# Side-chain swaps in a minibinder against a bacterial WG repeat-containing protein

The target was a bacterial WG repeat-containing protein.

Target sequence: MFKKLIAALLSLSVLTLNACGTPGPKYRNVRSYSEGLAPVQTQGGRWGFVNERQEWVIQPKFEDAGEFQGGKAAVRQNGKWGFINKRGEWL

Starting binder: SSIPEILAEVGQALLKFFRRAPNEELEQKVMALFMEFDKIEEKAAKAKSKKEKRSVRRDIMKLVRKVQRLGREIAREQARLAAEAQ

Predicted structure:
Amino acid sequence: MFKKLIAALLSLSVLTLNACGTPGPKYRNVRSYSEGLAPVQTQGGRWGFVNERQEWVIQPKFEDAGEFQGGKAAVRQNGKWGFINKRGEWL
Amino acid sequence: SSIPEILAEVGQALLKFFRRAPNEELEQKVMALFMEFDKIEEKAAKAKSKKEKRSVRRDIMKLVRKVQRLGREIAREQARLAAEAQ
Repeated sequence: MFKKLIAALLSLSVLTLNACGTPGPKYRNVRSYSEGLAPVQTQGGRWGFVNERQEWVIQPKFEDAGEFQGGKAAVRQNGKWGFINKRGEWL
Repeated sequence: SSIPEILAEVGQALLKFFRRAPNEELEQKVMALFMEFDKIEEKAAKAKSKKEKRSVRRDIMKLVRKVQRLGREIAREQARLAAEAQ
């Protein structure tokens, strides 16, 4: 009984360690850094891209976003997949 | 699994394949499959009859086979490049 409660509390503590001083998680989801940028989903559900200093380079606006490869990233907007450069411009 | 669930899995696979694509030719093949994905998803949204839904399922199975084949191509090229770097 107590072991399950302790495991649940530890799991909750790990989740809150990812929150940089705000209530709950800062981001809904984070993908891997590739070519200096990482796709990040806000609590509102939109994806953007941050640099290694966790500063927004491409503001959250996409329905889904993959990691950069070859200077391009797959993003989904208005129900369609397309590709952007590192400045967030459509290719 | 349902049509939306299968398409979600295919989309996630294509995202992973694009990240892993070791050259421009394979990147272009992944991009082309994203375009096929969008066409099928649009067709699925318009499908009303049983005949139309069967056609969508058939298209999905063809796309899944193409995705699986491309995944193997990417894995083989990655292994070849890793062996060359030894």

Every structure and every effect on binding described here was computed, and none was measured.

## The two binder helices over the target's strands and loops

The first mutant put lysine in place of the binder's Glu41 and was predicted to diminish binding sharply. Glu41, on helix 2, had formed a salt bridge with the target's Arg76, whereas the lysine version could not be placed reliably on the target. Reversing the charge probably turned an attraction into a repulsion. The starting sequence remained the working design.

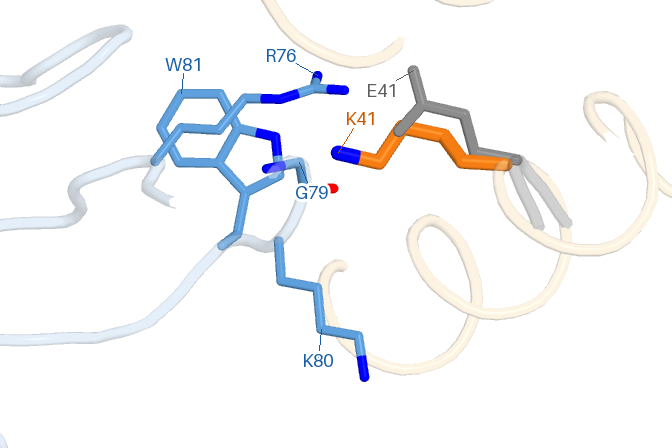
Lysine (orange) in place of Glu41 (gray), laid onto the earlier pose, with target residues Arg76, Lys80 and Trp81 in blue. Only one of the repeated predictions is pictured each time, with dashes for its possible hydrogen bonds; the description keeps to bonds found in a majority of the models.

Tryptophan in place of Glu27, together with methionine in place of Phe34, also greatly diminished predicted binding. On helix 2, Glu27 had paired with the target's Lys72, and Phe34 had rested against its Ala74, Trp81 and Phe83. No dependable complex emerged, and with a charge and a ring removed together, the loss could not be assigned to either swap.

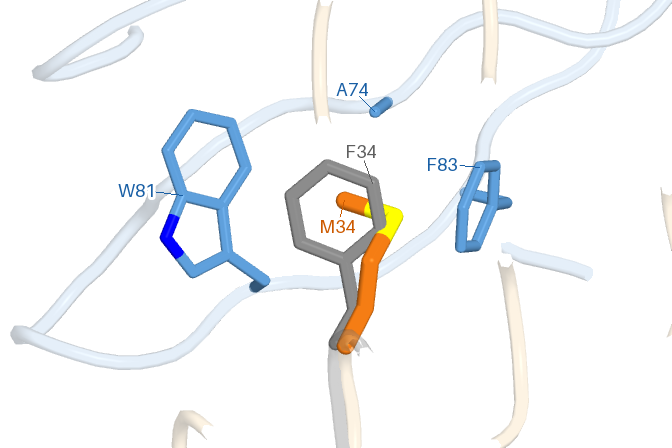
Methionine in place of Phe34, overlaid on the earlier pose near target residues Ala74, Trp81 and Phe83.

On its own, methionine in place of Phe34 was predicted to diminish binding severely. The binding mode was again uncertain, so this swap sufficed without any change at Glu27. Methionine is hydrophobic, but its flexible chain was probably a poor substitute for a broad, rigid ring beside two target aromatics.

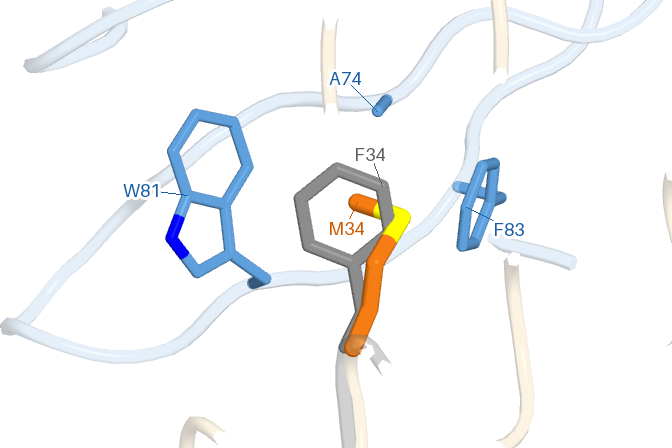
The single swap of methionine in place of Phe34, on the earlier pose with the target's Ala74, Trp81 and Phe83.

Lysine in place of Arg19, on helix 1, left predicted binding about the same. Like arginine, it lay against the target's Glu67 and formed a salt bridge with it, suggesting that either long, positive side chain could serve. The working design kept arginine.

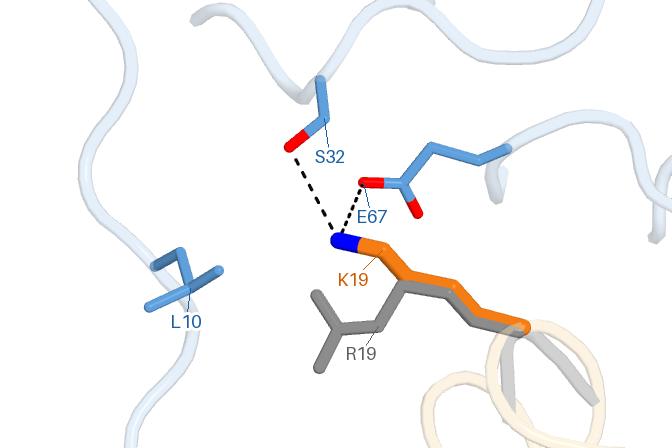
Lysine in place of Arg19 near target residues Leu10, Ser32 and Glu67, with the old binder laid onto the new pose.

A mutant with serine in place of Arg19 and valine in place of Phe34 was expected to diminish binding heavily. It had no well-defined position on the target. Serine could not supply the charge that had paired with the target's Glu67, and valine offered much less surface for its aromatic patch. Given the methionine result, losing Phe34 may have been enough.

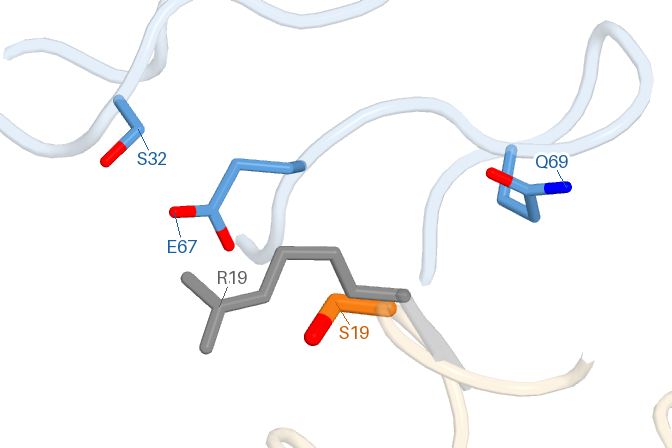
Serine in place of Arg19, set on the earlier pose beside the target's Ser32, Glu67 and Gln69.

Predicted binding diminished steeply with methionine in place of Asp38. This helix 2 aspartate had nestled against the target's Lys80 and Trp81 and hydrogen-bonded to the Trp81 backbone. The mutant gave no trustworthy complex, plausibly because a longer, nonpolar side chain could not replace that bond.

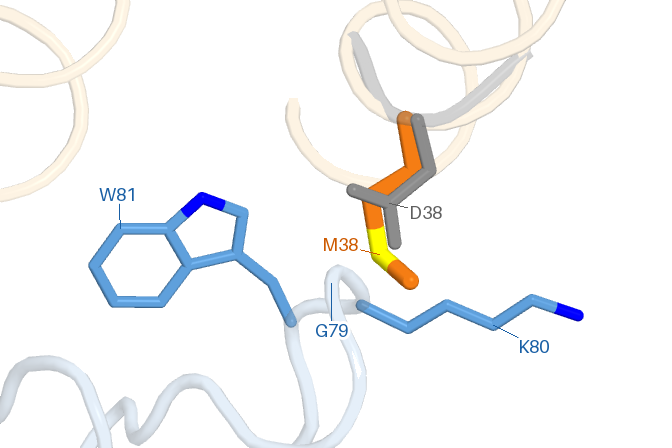
Methionine in place of Asp38, superimposed on the earlier pose with target residues Gly79, Lys80 and Trp81.

Valine in place of Asp38 was likewise predicted to diminish binding greatly, and its placement was also unresolved. With both a short and a long hydrophobic residue faring badly, the missing polar group looked a likelier cause than length alone.

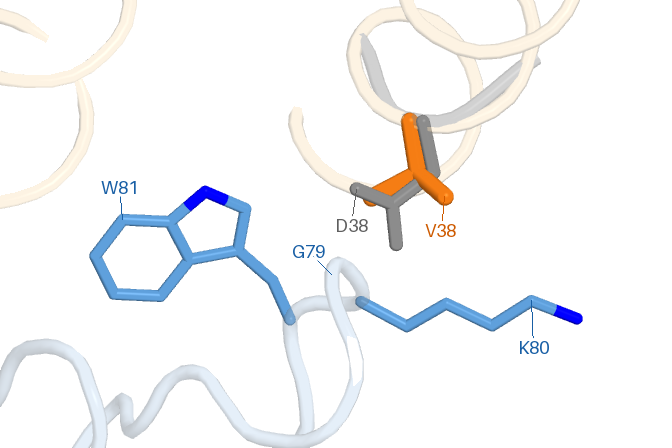
Valine in place of Asp38, on the earlier pose next to the target's Gly79, Lys80 and Trp81.

Tyrosine in place of Phe18 strongly diminished modelled binding. Phe18, on helix 1, had fitted against the target's Gln69, Lys72 and Phe83, and adding just a hydroxyl left no reliable bound arrangement. The site may have lacked room for that group, or a partner to compensate for burying it.

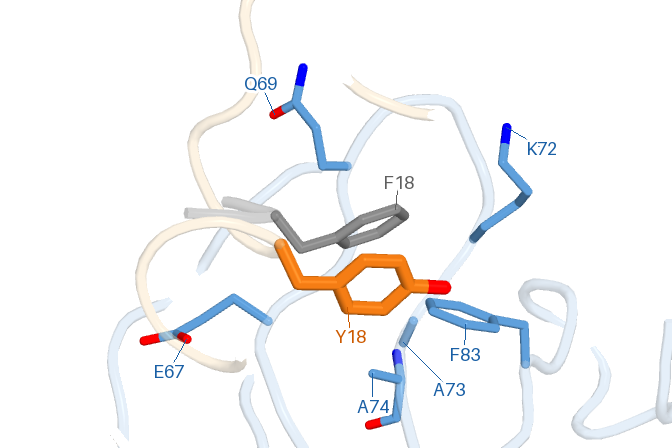
Tyrosine in place of Phe18, laid onto the earlier pose among target residues including Gln69, Lys72 and Phe83.

Glutamate in place of Gln12 and glutamine in place of Met31 were together predicted to diminish binding by a wide margin. Gln12, on helix 1, had hydrogen-bonded to the target's Arg31 and Asp64, while the binder's Met31, on helix 2, had covered target residues Lys72 and Phe83. No credible complex was obtained. A new negative charge near Asp64 or a polar amide against Phe83 could each have been responsible.

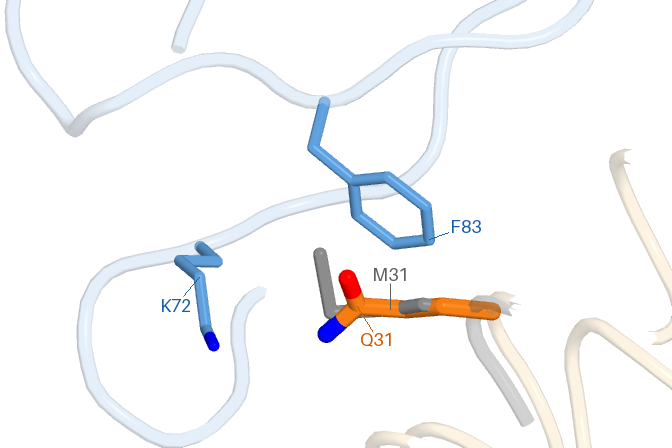
Glutamine in place of the binder's Met31, with the target's Lys72 and Phe83.

With lysine in place of Leu15 and serine in place of Phe18, computed binding was again greatly diminished. Leu15 had leaned on the target's Trp81, and Phe18 on the site around its Phe83, but the mutant's contacts could not be established. Replacing both with polar residues probably stripped helix 1 of important hydrophobic surface. The working design was still the starting sequence.

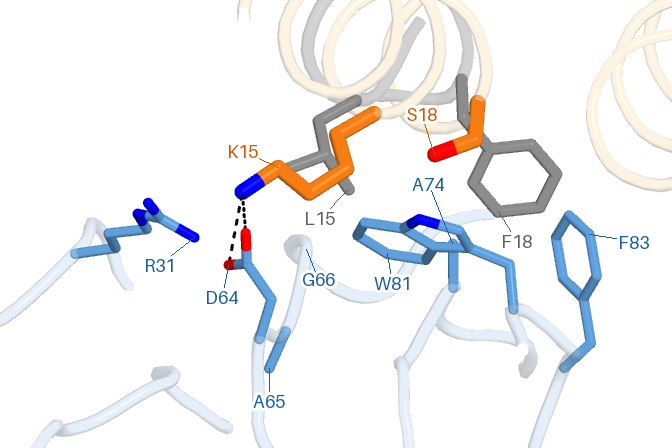
Lysine in place of Leu15 and serine in place of Phe18, with target residues including Ala74, Trp81 and Phe83.

Asparagine in place of Asp38 was predicted to boost binding greatly, and this mutant became the working design. Asn38 touched the target's Lys80 and Trp81 and bonded to the Trp81 backbone just as aspartate had, so the contacts alone did not explain the gain. One possibility is that a neutral amide costs less to pull out of water. It can also donate a hydrogen bond, which a carboxylate cannot.

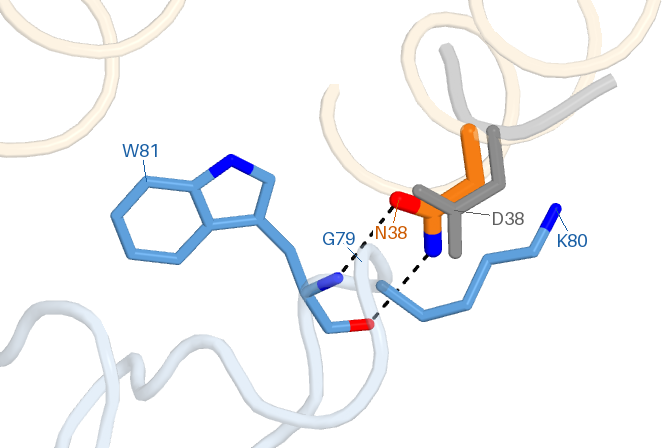
Asparagine in place of Asp38, beside target residues Gly79, Lys80 and Trp81.

## Around the target's Gln69, Lys72 and Phe83

Serine in place of Ala21 made no appreciable difference to predicted binding and was not kept. This residue, in the loop after helix 1, hydrogen-bonded to the target's Gln69 through its own backbone, and serine preserved that bond.

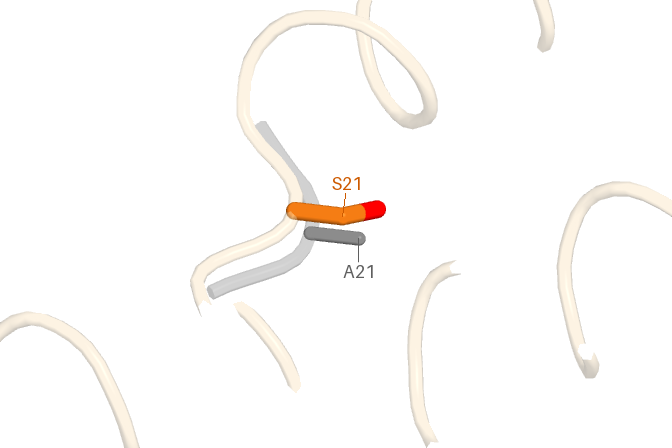
Serine in place of the binder's Ala21, with no target residue near enough to be drawn.

Combining valine in place of Arg19 with leucine in place of Met31 was predicted to diminish binding. Val19 still touched the target's Glu67 but made no salt bridge, and Leu31 kept the target's Phe83 while losing Lys72. The binder shifted, bringing Leu15 against target residues Gly66 and Ala74, and Phe37 against the target's Arg76, while Ala21 and Glu27 let go of its Gln69. The new contacts apparently did not offset the losses, though neither swap was tested alone.

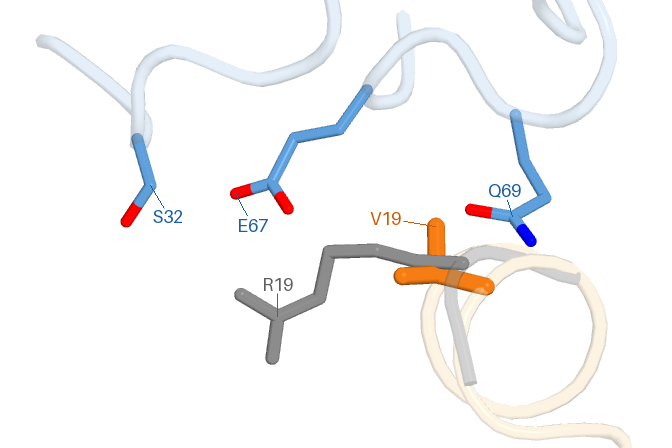
Valine in place of Arg19, near the target's Ser32, Glu67 and Gln69.

Isoleucine in place of Ala21 diminished computed binding too. The backbone hydrogen bond to the target's Gln69 gave way to a glancing contact, and the binder's Glu27 moved its packing from Gln69 to the target's Lys72. Since serine had been tolerated, a bulky, branched side chain may have distorted the loop.

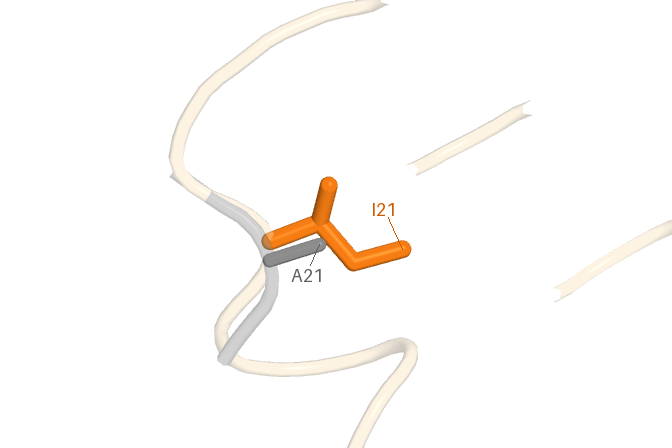
Isoleucine in place of Ala21, with the old binder laid onto the new pose and no target residue within drawing range.

Tryptophan in place of Met31 was predicted to diminish binding drastically. It still reached the target's Lys72 and Phe83, but the binder moved, and both Ala21 and Glu27 lost their contacts with the target's Gln69. The large indole probably could not fit without displacing its surroundings, so the working design kept methionine.

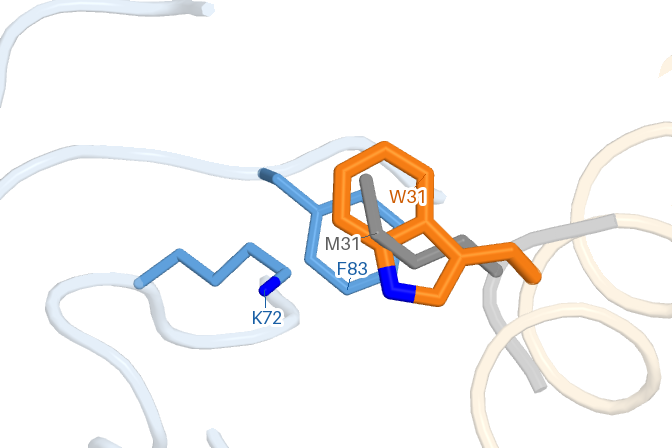
Tryptophan in place of Met31, alongside target residues Lys72 and Phe83.

## Along the binder's first helix

Methionine in place of Ile6, paired with leucine in place of Phe17, was predicted to boost binding, and both swaps entered the working design. Ile6 had made no consistent contact, whereas Met6 lay against Phe2 in the target's N-terminal helix. The binder's Glu9, Lys16 and Glu27 also gained packing against the target's Phe2, Leu10 and Lys72, respectively. Position 17 had no lasting contact before or after. Methionine's longer reach was a plausible explanation, but an indirect contribution from Leu17 could not be excluded.

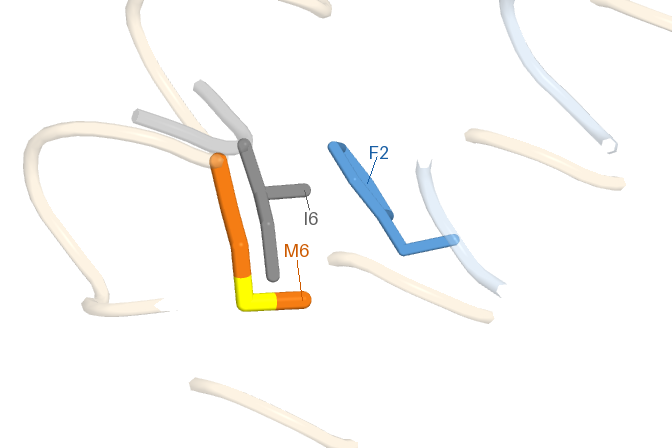
Methionine in place of Ile6 next to the target's Phe2, with the old binder overlaid on the new pose.

Predicted binding held roughly level with methionine in place of Phe18. Met18 retained the target's Phe83 but gave up Gln69 and Lys72, and the binder's Lys16 picked up the target's Ser13. Set beside the tyrosine result, this suggested that nonpolar character mattered more here than a ring, unlike at position 34. Phe18 stayed in the working design.

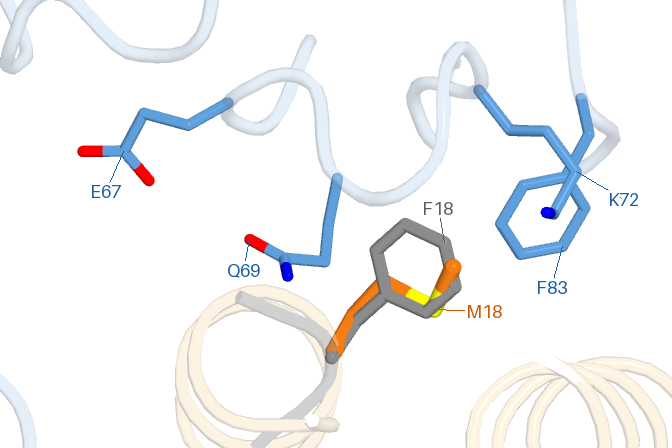
Methionine in place of Phe18, among the target's Glu67, Gln69, Lys72 and Phe83.

Alanine in place of Glu9 with serine in place of Leu15 was expected to diminish binding severely. Glu9 had touched the target's Phe2 and Leu15 its Trp81, and the mutant found no convincing position. Both mutants that made position 15 polar had now fared badly, which cast suspicion on the loss of leucine, although each carried a second swap.

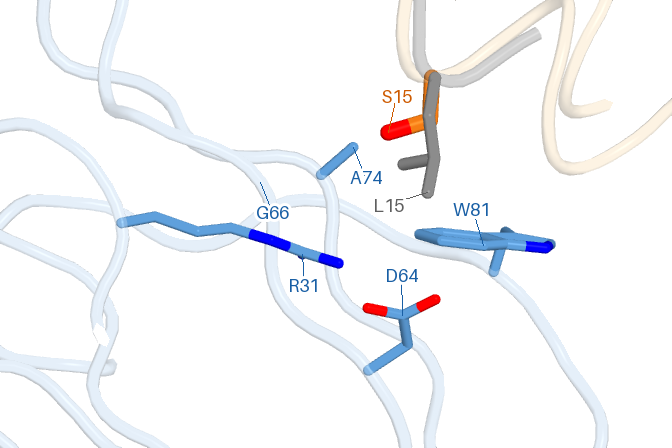
Serine in place of Leu15, with target residues including Gly66, Ala74 and Trp81.

Aspartate in place of Glu9 and glycine in place of Ala13 left modelled binding essentially unchanged, and neither was adopted. The shorter residues lost their respective contacts with the target's Phe2 and Ile6. The binder's Val10 also parted from Phe2, and its Val64 and Gln68 from the target's Leu5. These particular contacts seemed to contribute little.

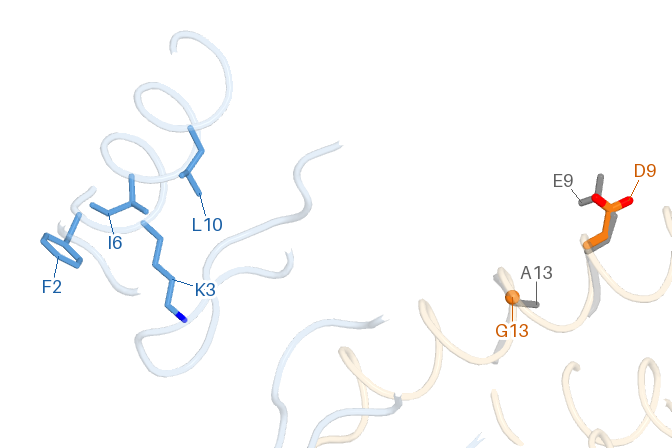
Aspartate in place of Glu9 and glycine in place of Ala13, with the target's Phe2, Lys3, Ile6 and Leu10.

## The interface as a whole

The best design carried methionine in place of Ile6, leucine in place of Phe17 and asparagine in place of Asp38. Together these were predicted to boost binding greatly over the start, with a confidently modelled interface.

Final binder: SSIPEMLAEVGQALLKLFRRAPNEELEQKVMALFMEFNKIEEKAAKAKSKKEKRSVRRDIMKLVRKVQRLGREIAREQARLAAEAQ

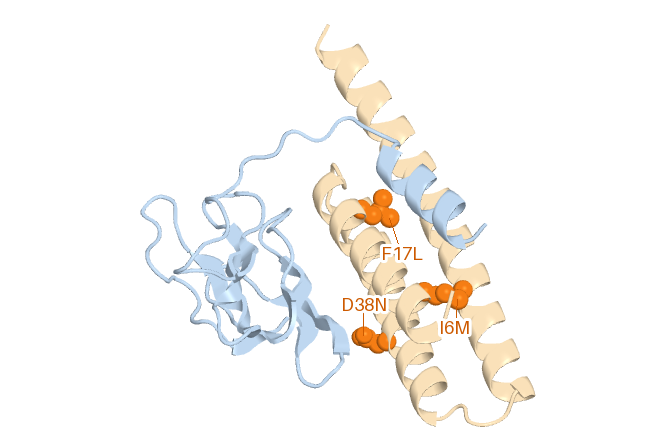
The whole final complex, with the target pale blue, the binder pale orange and the side chains that differ from the start as orange spheres.

The predictions favored a closely fitted hydrophobic surface over the target's Trp81 and Phe83. On the binder, that meant phenylalanine at 34, phenylalanine or methionine at 18, methionine at 31 and probably leucine at 15. Beside this core they preferred asparagine at 38, bonded to the target's backbone, which gave the largest predicted gain.

Around the edge, they favored complementary charges: glutamate at 41 for the target's Arg76, and arginine or lysine at 19 for its Glu67. A small residue at 21 preserved the loop's bond to the target's Gln69. The binder's Gln12 and Glu27 supplied further polar contacts, although neither was changed alone. Met6 with Leu17 was preferred as a pair, with added contact on the target's N-terminal helix.

The predictions argued against a positive charge at binder position 41, hydrophobic residues at 38, removal of the ring at 34, tyrosine at 18, and added bulk at 21 or 31.